The target is the bacterial glycine cleavage system H protein.

Target sequence: MPELDSYRFTRTHEWVCPQGQGEALVGISDHAQSQLGDVIFLELPTVGAHLKAGDRLGAIESVKAASDLYSPASGEVAEVNPALTATPELVNQDPYQTGWLFRLKLEGDLPAGLMDAAAYDSYAQSDPH

Starting antibody Fv, numbered sequentially along each chain: VH: QVQLVQSGAEVKKPGASVKVSCKAFGYTFTNKELHWVRQAPGQGLEWVGWIHLNRDLTNYAQKFQGRVTMTRDTSISTAYMELSRLRSDDTAVYYCARILKIFPDGSAESYWGQGTMVTVSS VL: DIQMTQSPSSVSASVGDRVTIACRASQSIYNNLNWYQQRPGKAPQLLIYAASNLFSGVPSRFSGSGSGTDFTLTINSLQPEDFATYYCQQPKSTPLTFGGGTKLEIK

Folding the sequences together gives this model.
């Protein structure tokens, strides 16, 4: 389990993790992947797309569930994780590291309303969806 | 309300094929998936596979790979399961179902067709 | 493949009894566990999803618990309509798999 101190979480179970140089990685939480089941399909944004915090960026599907994904921050998509085309199960196996979804060139500060890991853990325990 | 209505019972000889239909009423057929599950007389439930109704995606249990084909016709809200090279141990009730689907708003769906008895006898 | 083992295979009980049915997965499925009721000649009907969530319209005498590999369905104060076969099922990974079933019979 990686250290999550720099991770920030949405109420829709996405995380953003700053990487320095005004960039961040985006993914879904361990809680989200465990509730969803094994990933069978991902719709991710295209490189160069501009996202605002809260925008629907795509979708993630398992055999039992479909969920929309929302951007935790504003910015331009710099890279989509190339491993997920062949190995989408990385989202399940390693959601905070190798299972990242895309990298974002941030436009400004992260939204003030994002949760740190402790707050998110409390939220996820009380609202399993 | 959502309803899945399946085609009628079939009697087949070994080596033949059967194609079971499943017509959906009361919702948009697209952006959904559908499972096929069978139950031999007096036995438990066995998953056959699923088809994603608006994507070109299927997944079959290994024991049916090469013998089962799942298709759909979205213009008439109907899914099909075809099983070839039938054997006596394929005798079962075949169900189409939305086993469980949880949607982005947190709602959950589950509904099953009435079942289609397929009897394979010499 | 994830194997689902149910016990007991059958149980006899009286109206008003409390019954528990166990289900074990061969590997962790987190809370990805469904329970179904099947009456003779009918399709299965969902009772519980995500291990403990009651499906719409299911009476509160049904409850589910567990996570990881060990799960339990509990029926409090059995009613005549509860005599049926019960199946657990994991929706986490393909192939989707069912437990062998538990037939609940009137004593």
């Amino acid at each position: 389990m990686p250290e999550l101190d720099s991770y920030r979480f949405t109420r829709t179970h996405e995380w953003v993790c700053p990487q320095g140089q005004g960039e961040a990685l985006v993914g879904i939480s361990d809680h989200a992947q465990s509730q969803l089941g094994d990933v069978i399909f991902l719709e991710l944004p295209t490189v160069g797309a501009h996202l605002k915090a809260g925008d629907r960026l795509g979708a993630i599907e398992s055999v039992k569930a479909a969920s929309d994904l929302y951007s935790p921050a504003s910015g331009e998509v710099a890279e989509v994780n190339p491993a997920l085309t062949a190995t989408p199960e990385l989202v399940n196996q390693d959601p905070y590291q190798t299972g990242w979804l895309f990298r974002l060139k941030l436009e400004g500060d992260l939204p003030a309303g994002l949760m740190d890991a402790a707050a998110y853990d409390s939220y996820a325990q009380s609202d399993p969806h | 309300q959502v309803q899945l209505v399946q085609s009628g019972a079939e009697v087949k000889k070994p080596g033949a094929s059967v194609k079971v239909s499943c017509k959906a009423f009361g919702y948009t057929f697209t952006n959904k998936e559908l499972h096929w599950v069978r139950q031999a007389p007096g036995q438990g439930l066995e998953w056959v596979g699923w088809i994603h109704l608006n994507r070109d995606l299927t997944n079959y249990a290994q024991k049916f790979q090469g013998r089962v084909t799942m298709t759909r016709d979205t213009s008439i809200s109907t899914a099909y399961m075809e099983l070839s090279r039938l054997r006596s141990d394929d005798t079962a009730v075949y169900y189409c179902a939305r086993i469980l689907k949880i949607f982005p708003d947190g709602s959950a769906e589950s509904y099953w067709g009435q079942g289609t008895m397929v009897t394979v006898s010499s | 493949d994830i194997q689902m083992t149910q016990s007991p295979s059958s149980v006899s009980a009286s109206v008003g009894d409390r019954v528990t049915i166990a289900c074990r997965a061969s590997q962790s499925i987190y809370n990805n566990l469904n329970w179904y009721q099947q009456r003779p000649g009918k399709a299965p009907q969902l009772l519980i999803y995500a291990a403990s969530n009651l499906f719409s319209g299911v009476p509160s005498r049904f409850s589910g618990s567990g996570s990881g590999t060990d799960f339990t369905l509990t029926i409090n104060s059995l009613q005549p309509e509860d005599f049926a076969t019960y199946y657990c099922q994991q929706p986490k990974s393909t192939p989707l798999t069912f437990g062998g079933g538990t037939k609940l019979e009137i004593k």

All structures and outcomes here are computed predictions, untested by experiment.

Q: In CDR-H3, VH P104 rests against target A66, S67 and D68. Does VH P104T reduce affinity?

A: Yes, predicted affinity drops sharply, and no reliable bound structure emerges. Proline's rigid ring may help shape the loop in this design.

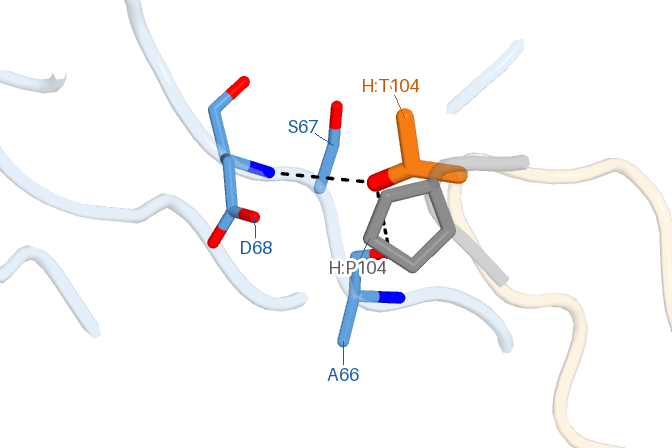
VH P104T beside target A66, S67 and D68, with the old side chain gray, the new one orange and target residues blue. Only one of the repeated predictions is pictured each time, with dashes for its possible hydrogen bonds; the text counts only contacts that most of the models share.

Q: VH E33, in CDR-H1, grazes target V63. Keep or toss VH E33R?

A: Toss; modelled binding is much worse, and the binder's placement is uncertain. Arginine is probably too long and polar for a site beside a hydrophobic valine.

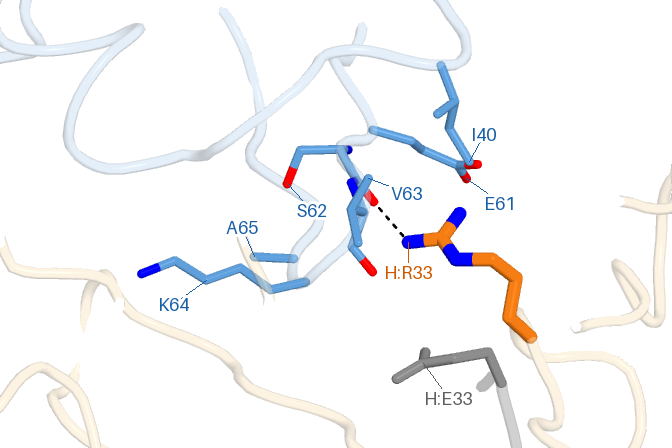
VH E33R near target I40 and E61 through A65.

Q: VL P91, in CDR-L3, lies against target K64. Gain, loss or no change from VL P91E?

A: A predicted loss, with no dependable model of the complex. An acid beside a lysine sounds attractive, but glutamate may be too long to position its charge well.

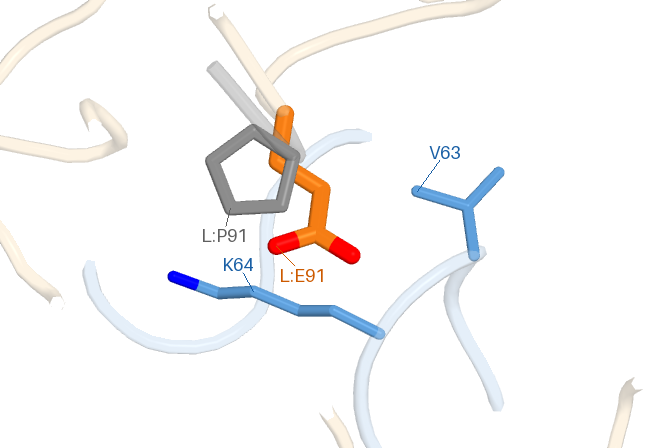
VL P91E beside target V63 and K64.

Q: VH K101, in CDR-H3, hydrogen-bonds to the target's S62 backbone and leans on its K64 and A65. Does VH K101E weaken binding?

A: Yes, computed affinity decreases, and the new contacts are unclear. Glutamate cannot donate a hydrogen bond as lysine's side chain can, which may cost the link to target S62.

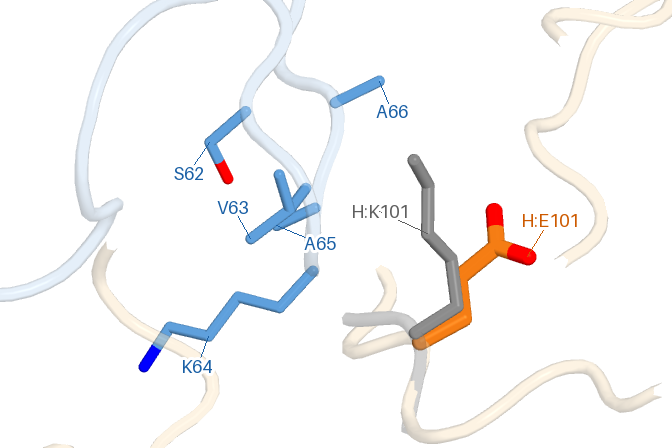
VH K101E alongside target S62 through A66.

Q: VH E33 and H35 in CDR-H1 both brush target V63, VL Y30 in CDR-L1 sits against target S34, and VL P91 meets target K64. Keep or toss VH E33V + VH H35I + VL Y30T + VL P91Y?

A: Toss; predicted binding worsens greatly, leaving no trustworthy structure. The new tyrosine might crowd target K64, but the blame cannot be assigned to any one substitution.

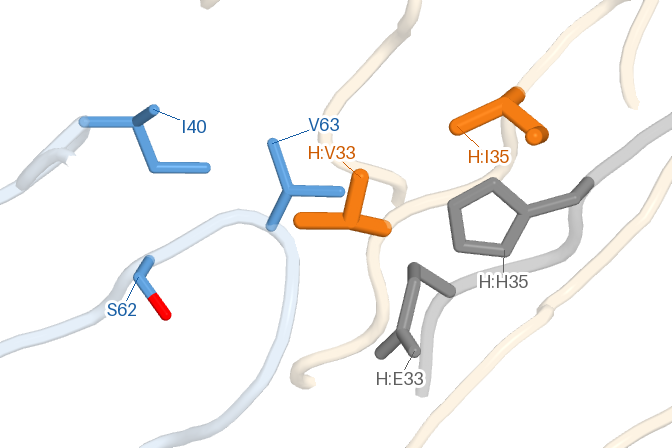
VH E33V + VH H35I near target I40, S62 and V63.

Q: VH R55 in CDR-H2 contacts target F41 and forms a salt bridge with target E61. VL K92 in CDR-L3 holds target D38 by backbone hydrogen bonding and a salt bridge. VH P104 lies along target A66 through D68, and VL P91 against target K64. Gain, loss or no change from VH R55H + VH P104L + VL P91D + VL K92Q?

A: A large predicted loss, with the binding geometry unresolved. Removing the positive partners of target E61 and D38 is a plausible cause, though the effects cannot be separated.

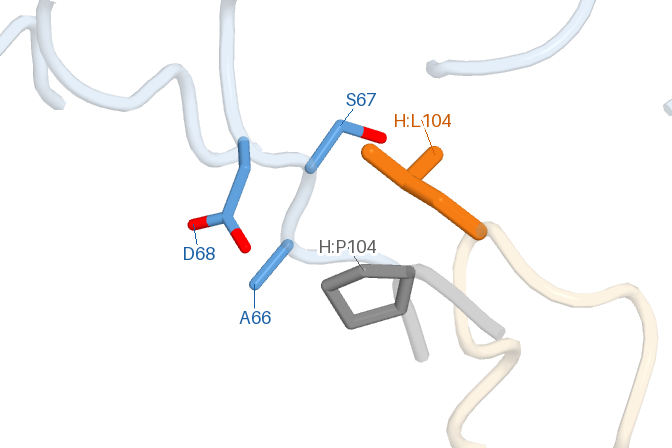
VH P104L, laid onto the baseline's pose, beside target A66, S67 and D68.

Q: VL N32, in CDR-L1, hydrogen-bonds to target K64 and the backbone of target S34. Does VL N32Q lower affinity?

A: Yes, affinity is expected to fall, and the model settles on no clear arrangement. Glutamine keeps the amide, but its extra carbon probably pushes that group out of alignment.

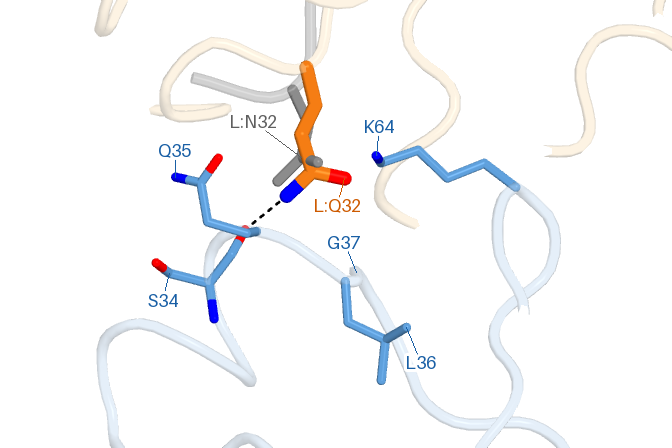
VL N32Q near target S34 through G37 and K64.

Q: The baseline is still the starting design, where VH E33 skims target V63. Keep or toss VH E33V alone?

A: Keep; predicted binding improves, and this becomes the baseline. VH V33 lightly touches target I40 and V63. CDR-H3 contacts also shift: VH L100 replaces VH K101 against target K64, while VH K101 and I102 lose their hydrogen bonds to target S62 and A66, respectively. Since arginine fares badly here, the likely benefit is having a small, uncharged side chain beside a hydrophobic patch.

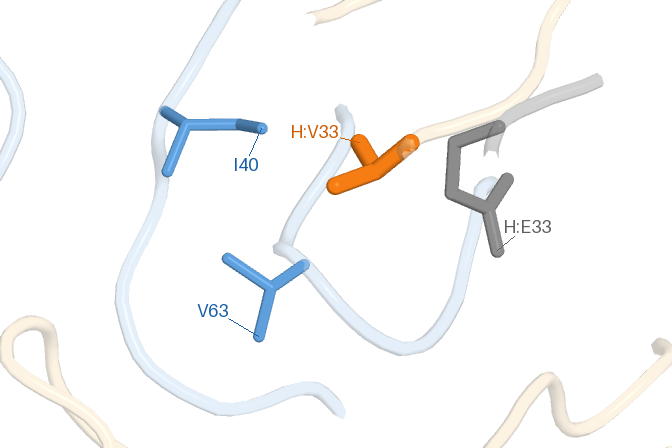
VH E33V beside target I40 and V63.

Q: VL S93, in CDR-L3, hydrogen-bonds to target D38. Gain, loss or no change from VL S93V?

A: A steep loss in computed binding, without a credible bound structure. Valine lacks serine's hydroxyl and probably presses a nonpolar branch against the target's carboxylate.

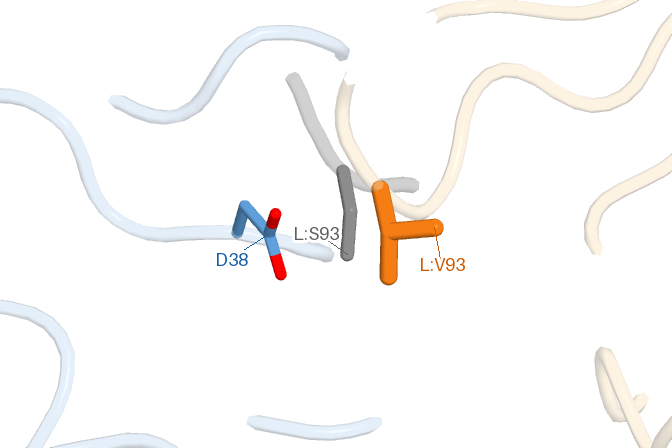
VL S93V beside target D38.

Q: In the baseline's CDR-H3, VH I99 has no lasting target contact, VH K101 rests on target A65, VH P104 makes a backbone hydrogen bond to target H129, and VH D105 grazes that same histidine. Does VH I99T + VH K101A + VH P104T + VH D105G reduce affinity?

A: No, predicted affinity increases, and all four join the baseline. VH A101 and T104 just reach target K64 and A66, respectively, while VH T99 and G105 make no persistent contact. VH K32 now rests on target A66. These contacts do not readily explain the gain. VH P104T, damaging alone in the first round, may be tolerated because its surroundings have changed.

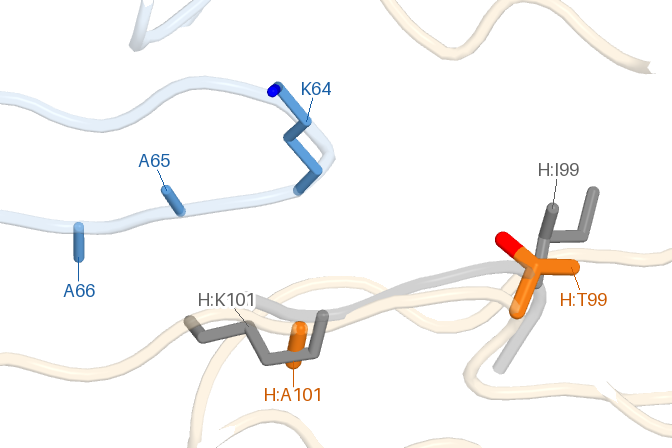
VH K101A + VH I99T near target K64, A65 and A66.

Q: VH L100, in CDR-H3, now lies against target K64. Keep or toss VH L100W?

A: Toss; modelled binding worsens. Tryptophan covers target K64 and A65, and new contacts link VH A101 to target K64, VH F103 to target Q35 and VL Y30 to target Q33. However, VH I102 loses its backbone hydrogen bond with target K64, VH K32 leaves target A66, and VL L96 leaves target V63. The bulky ring seems to force a poorer overall fit.

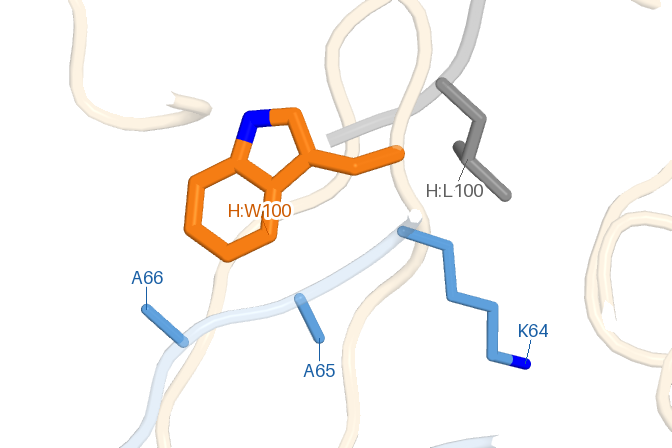
VH L100W beside target K64, A65 and A66.

Q: VL N32 still hydrogen-bonds to the target's S34 backbone and K64. Gain, loss or no change from VL N32F?

A: A heavy predicted loss, and the binder cannot be placed reliably. Phenylalanine adds bulk and cannot make those hydrogen bonds. Together with the glutamine result, this suggests that both size and polarity matter.

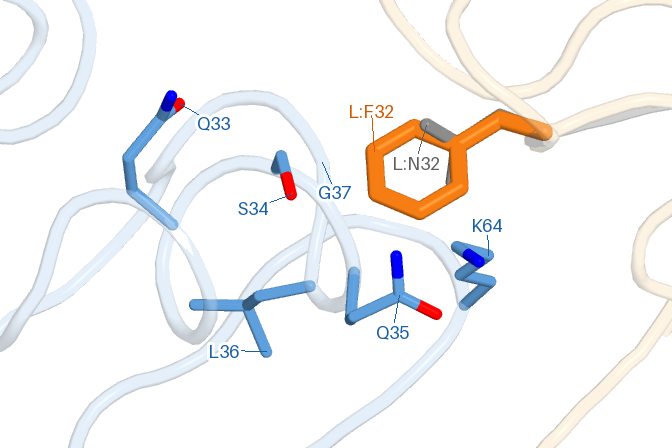
VL N32F, laid onto the baseline's pose, near target Q33 through G37 and K64.

Q: In CDR-H3, the backbone of VH I102 hydrogen-bonds to that of target K64. Does VH I102M weaken binding?

A: Yes, computed affinity declines. Methionine only skims target A66, and the backbone bond disappears, as does packing by VH K32, VH L100 and VL L96. Isoleucine's branched side chain may hold the main chain in a shape suited to pairing with the target.

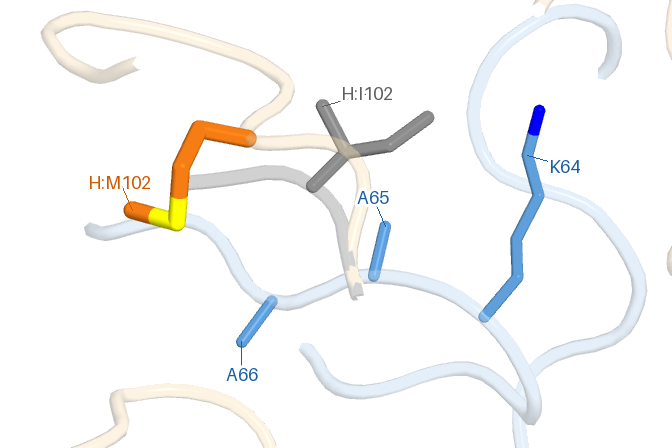
VH I102M beside target K64, A65 and A66.

Q: VH H52 in CDR-H2 hydrogen-bonds to target E61, VH L100 contacts target K64, and VL K92 and S93 grip target D38. Keep or toss VH H52K + VH L100H + VL K92R + VL S93R?

A: Toss; binding is predicted to be far weaker, with no convincing complex. Positive charge near the target's acids looks complementary, but longer side chains may disrupt closely fitted hydrogen bonds. No individual cause is isolated.

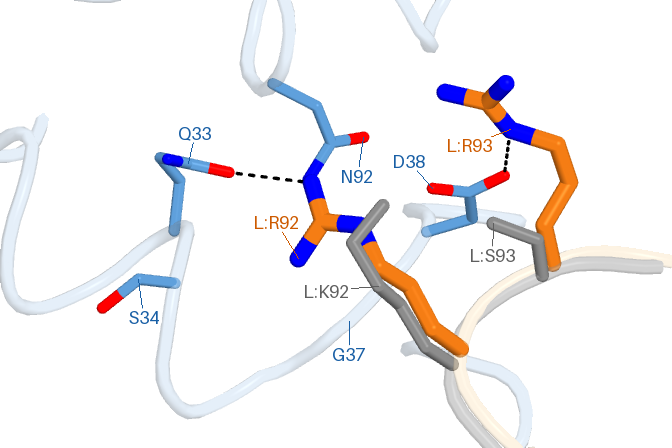
VL K92R + VL S93R near target Q33, S34, G37 and D38.

Q: VL P91 remains against target K64. Gain, loss or no change from VL P91D alone?

A: A predicted gain, and it is carried forward. Aspartate keeps the packing and adds a salt bridge to target K64, while VH H35 replaces VL L96 against target V63. The shorter acid probably positions its charge better than glutamate, although that round uses an earlier baseline. The sixth round's loss with this same substitution may reflect its companions or the different background.

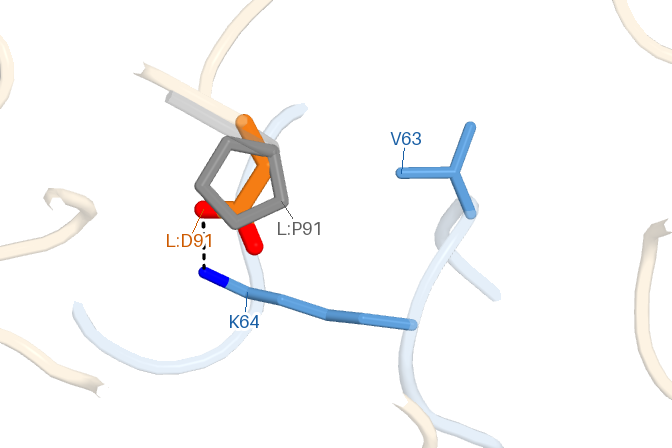
VL P91D beside target V63 and K64.

Q: Which design comes out best?

A: The one carrying VH E33V + VH I99T + VH K101A + VH P104T + VH D105G + VL P91D, which is predicted to bind far better than the start.

Its sequence: VH: QVQLVQSGAEVKKPGASVKVSCKAFGYTFTNKVLHWVRQAPGQGLEWVGWIHLNRDLTNYAQKFQGRVTMTRDTSISTAYMELSRLRSDDTAVYYCARTLAIFTGGSAESYWGQGTMVTVSS VL: DIQMTQSPSSVSASVGDRVTIACRASQSIYNNLNWYQQRPGKAPQLLIYAASNLFSGVPSRFSGSGSGTDFTLTINSLQPEDFATYYCQQDKSTPLTFGGGTKLEIK

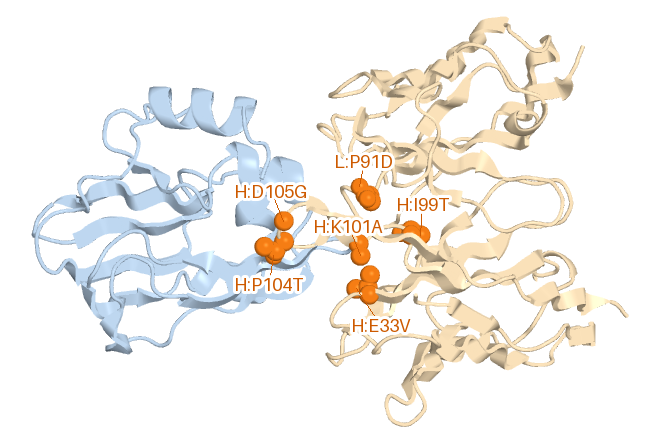
The final complex, with the target pale blue, the binder pale orange and side chains that differ from the start as orange spheres.

Q: What does this target want from a binder?

A: The predictions favor surrounding target K64 with a short acid at VL 91, asparagine at VL 32, leucine at VH 100 and backbone pairing from isoleucine at VH 102. The target's hydrophobic I40 and V63 suit a small nonpolar residue at VH 33, alongside VH W50 and H35. Target D38 favors serine's small hydroxyl at VL 93, next to VL K92.

The best model also keeps VH H52, R55 and L57 around target E61 and F41, and VL Y30 and N31 on the helix at target S34 and Q35, though none of these is varied alone.

The predictions disfavor charge at VH 33, extra length or bulk around target K64, and nonpolar replacements for hydrogen-bonding side chains. Complementary charge appears to help only when the side chain also fits.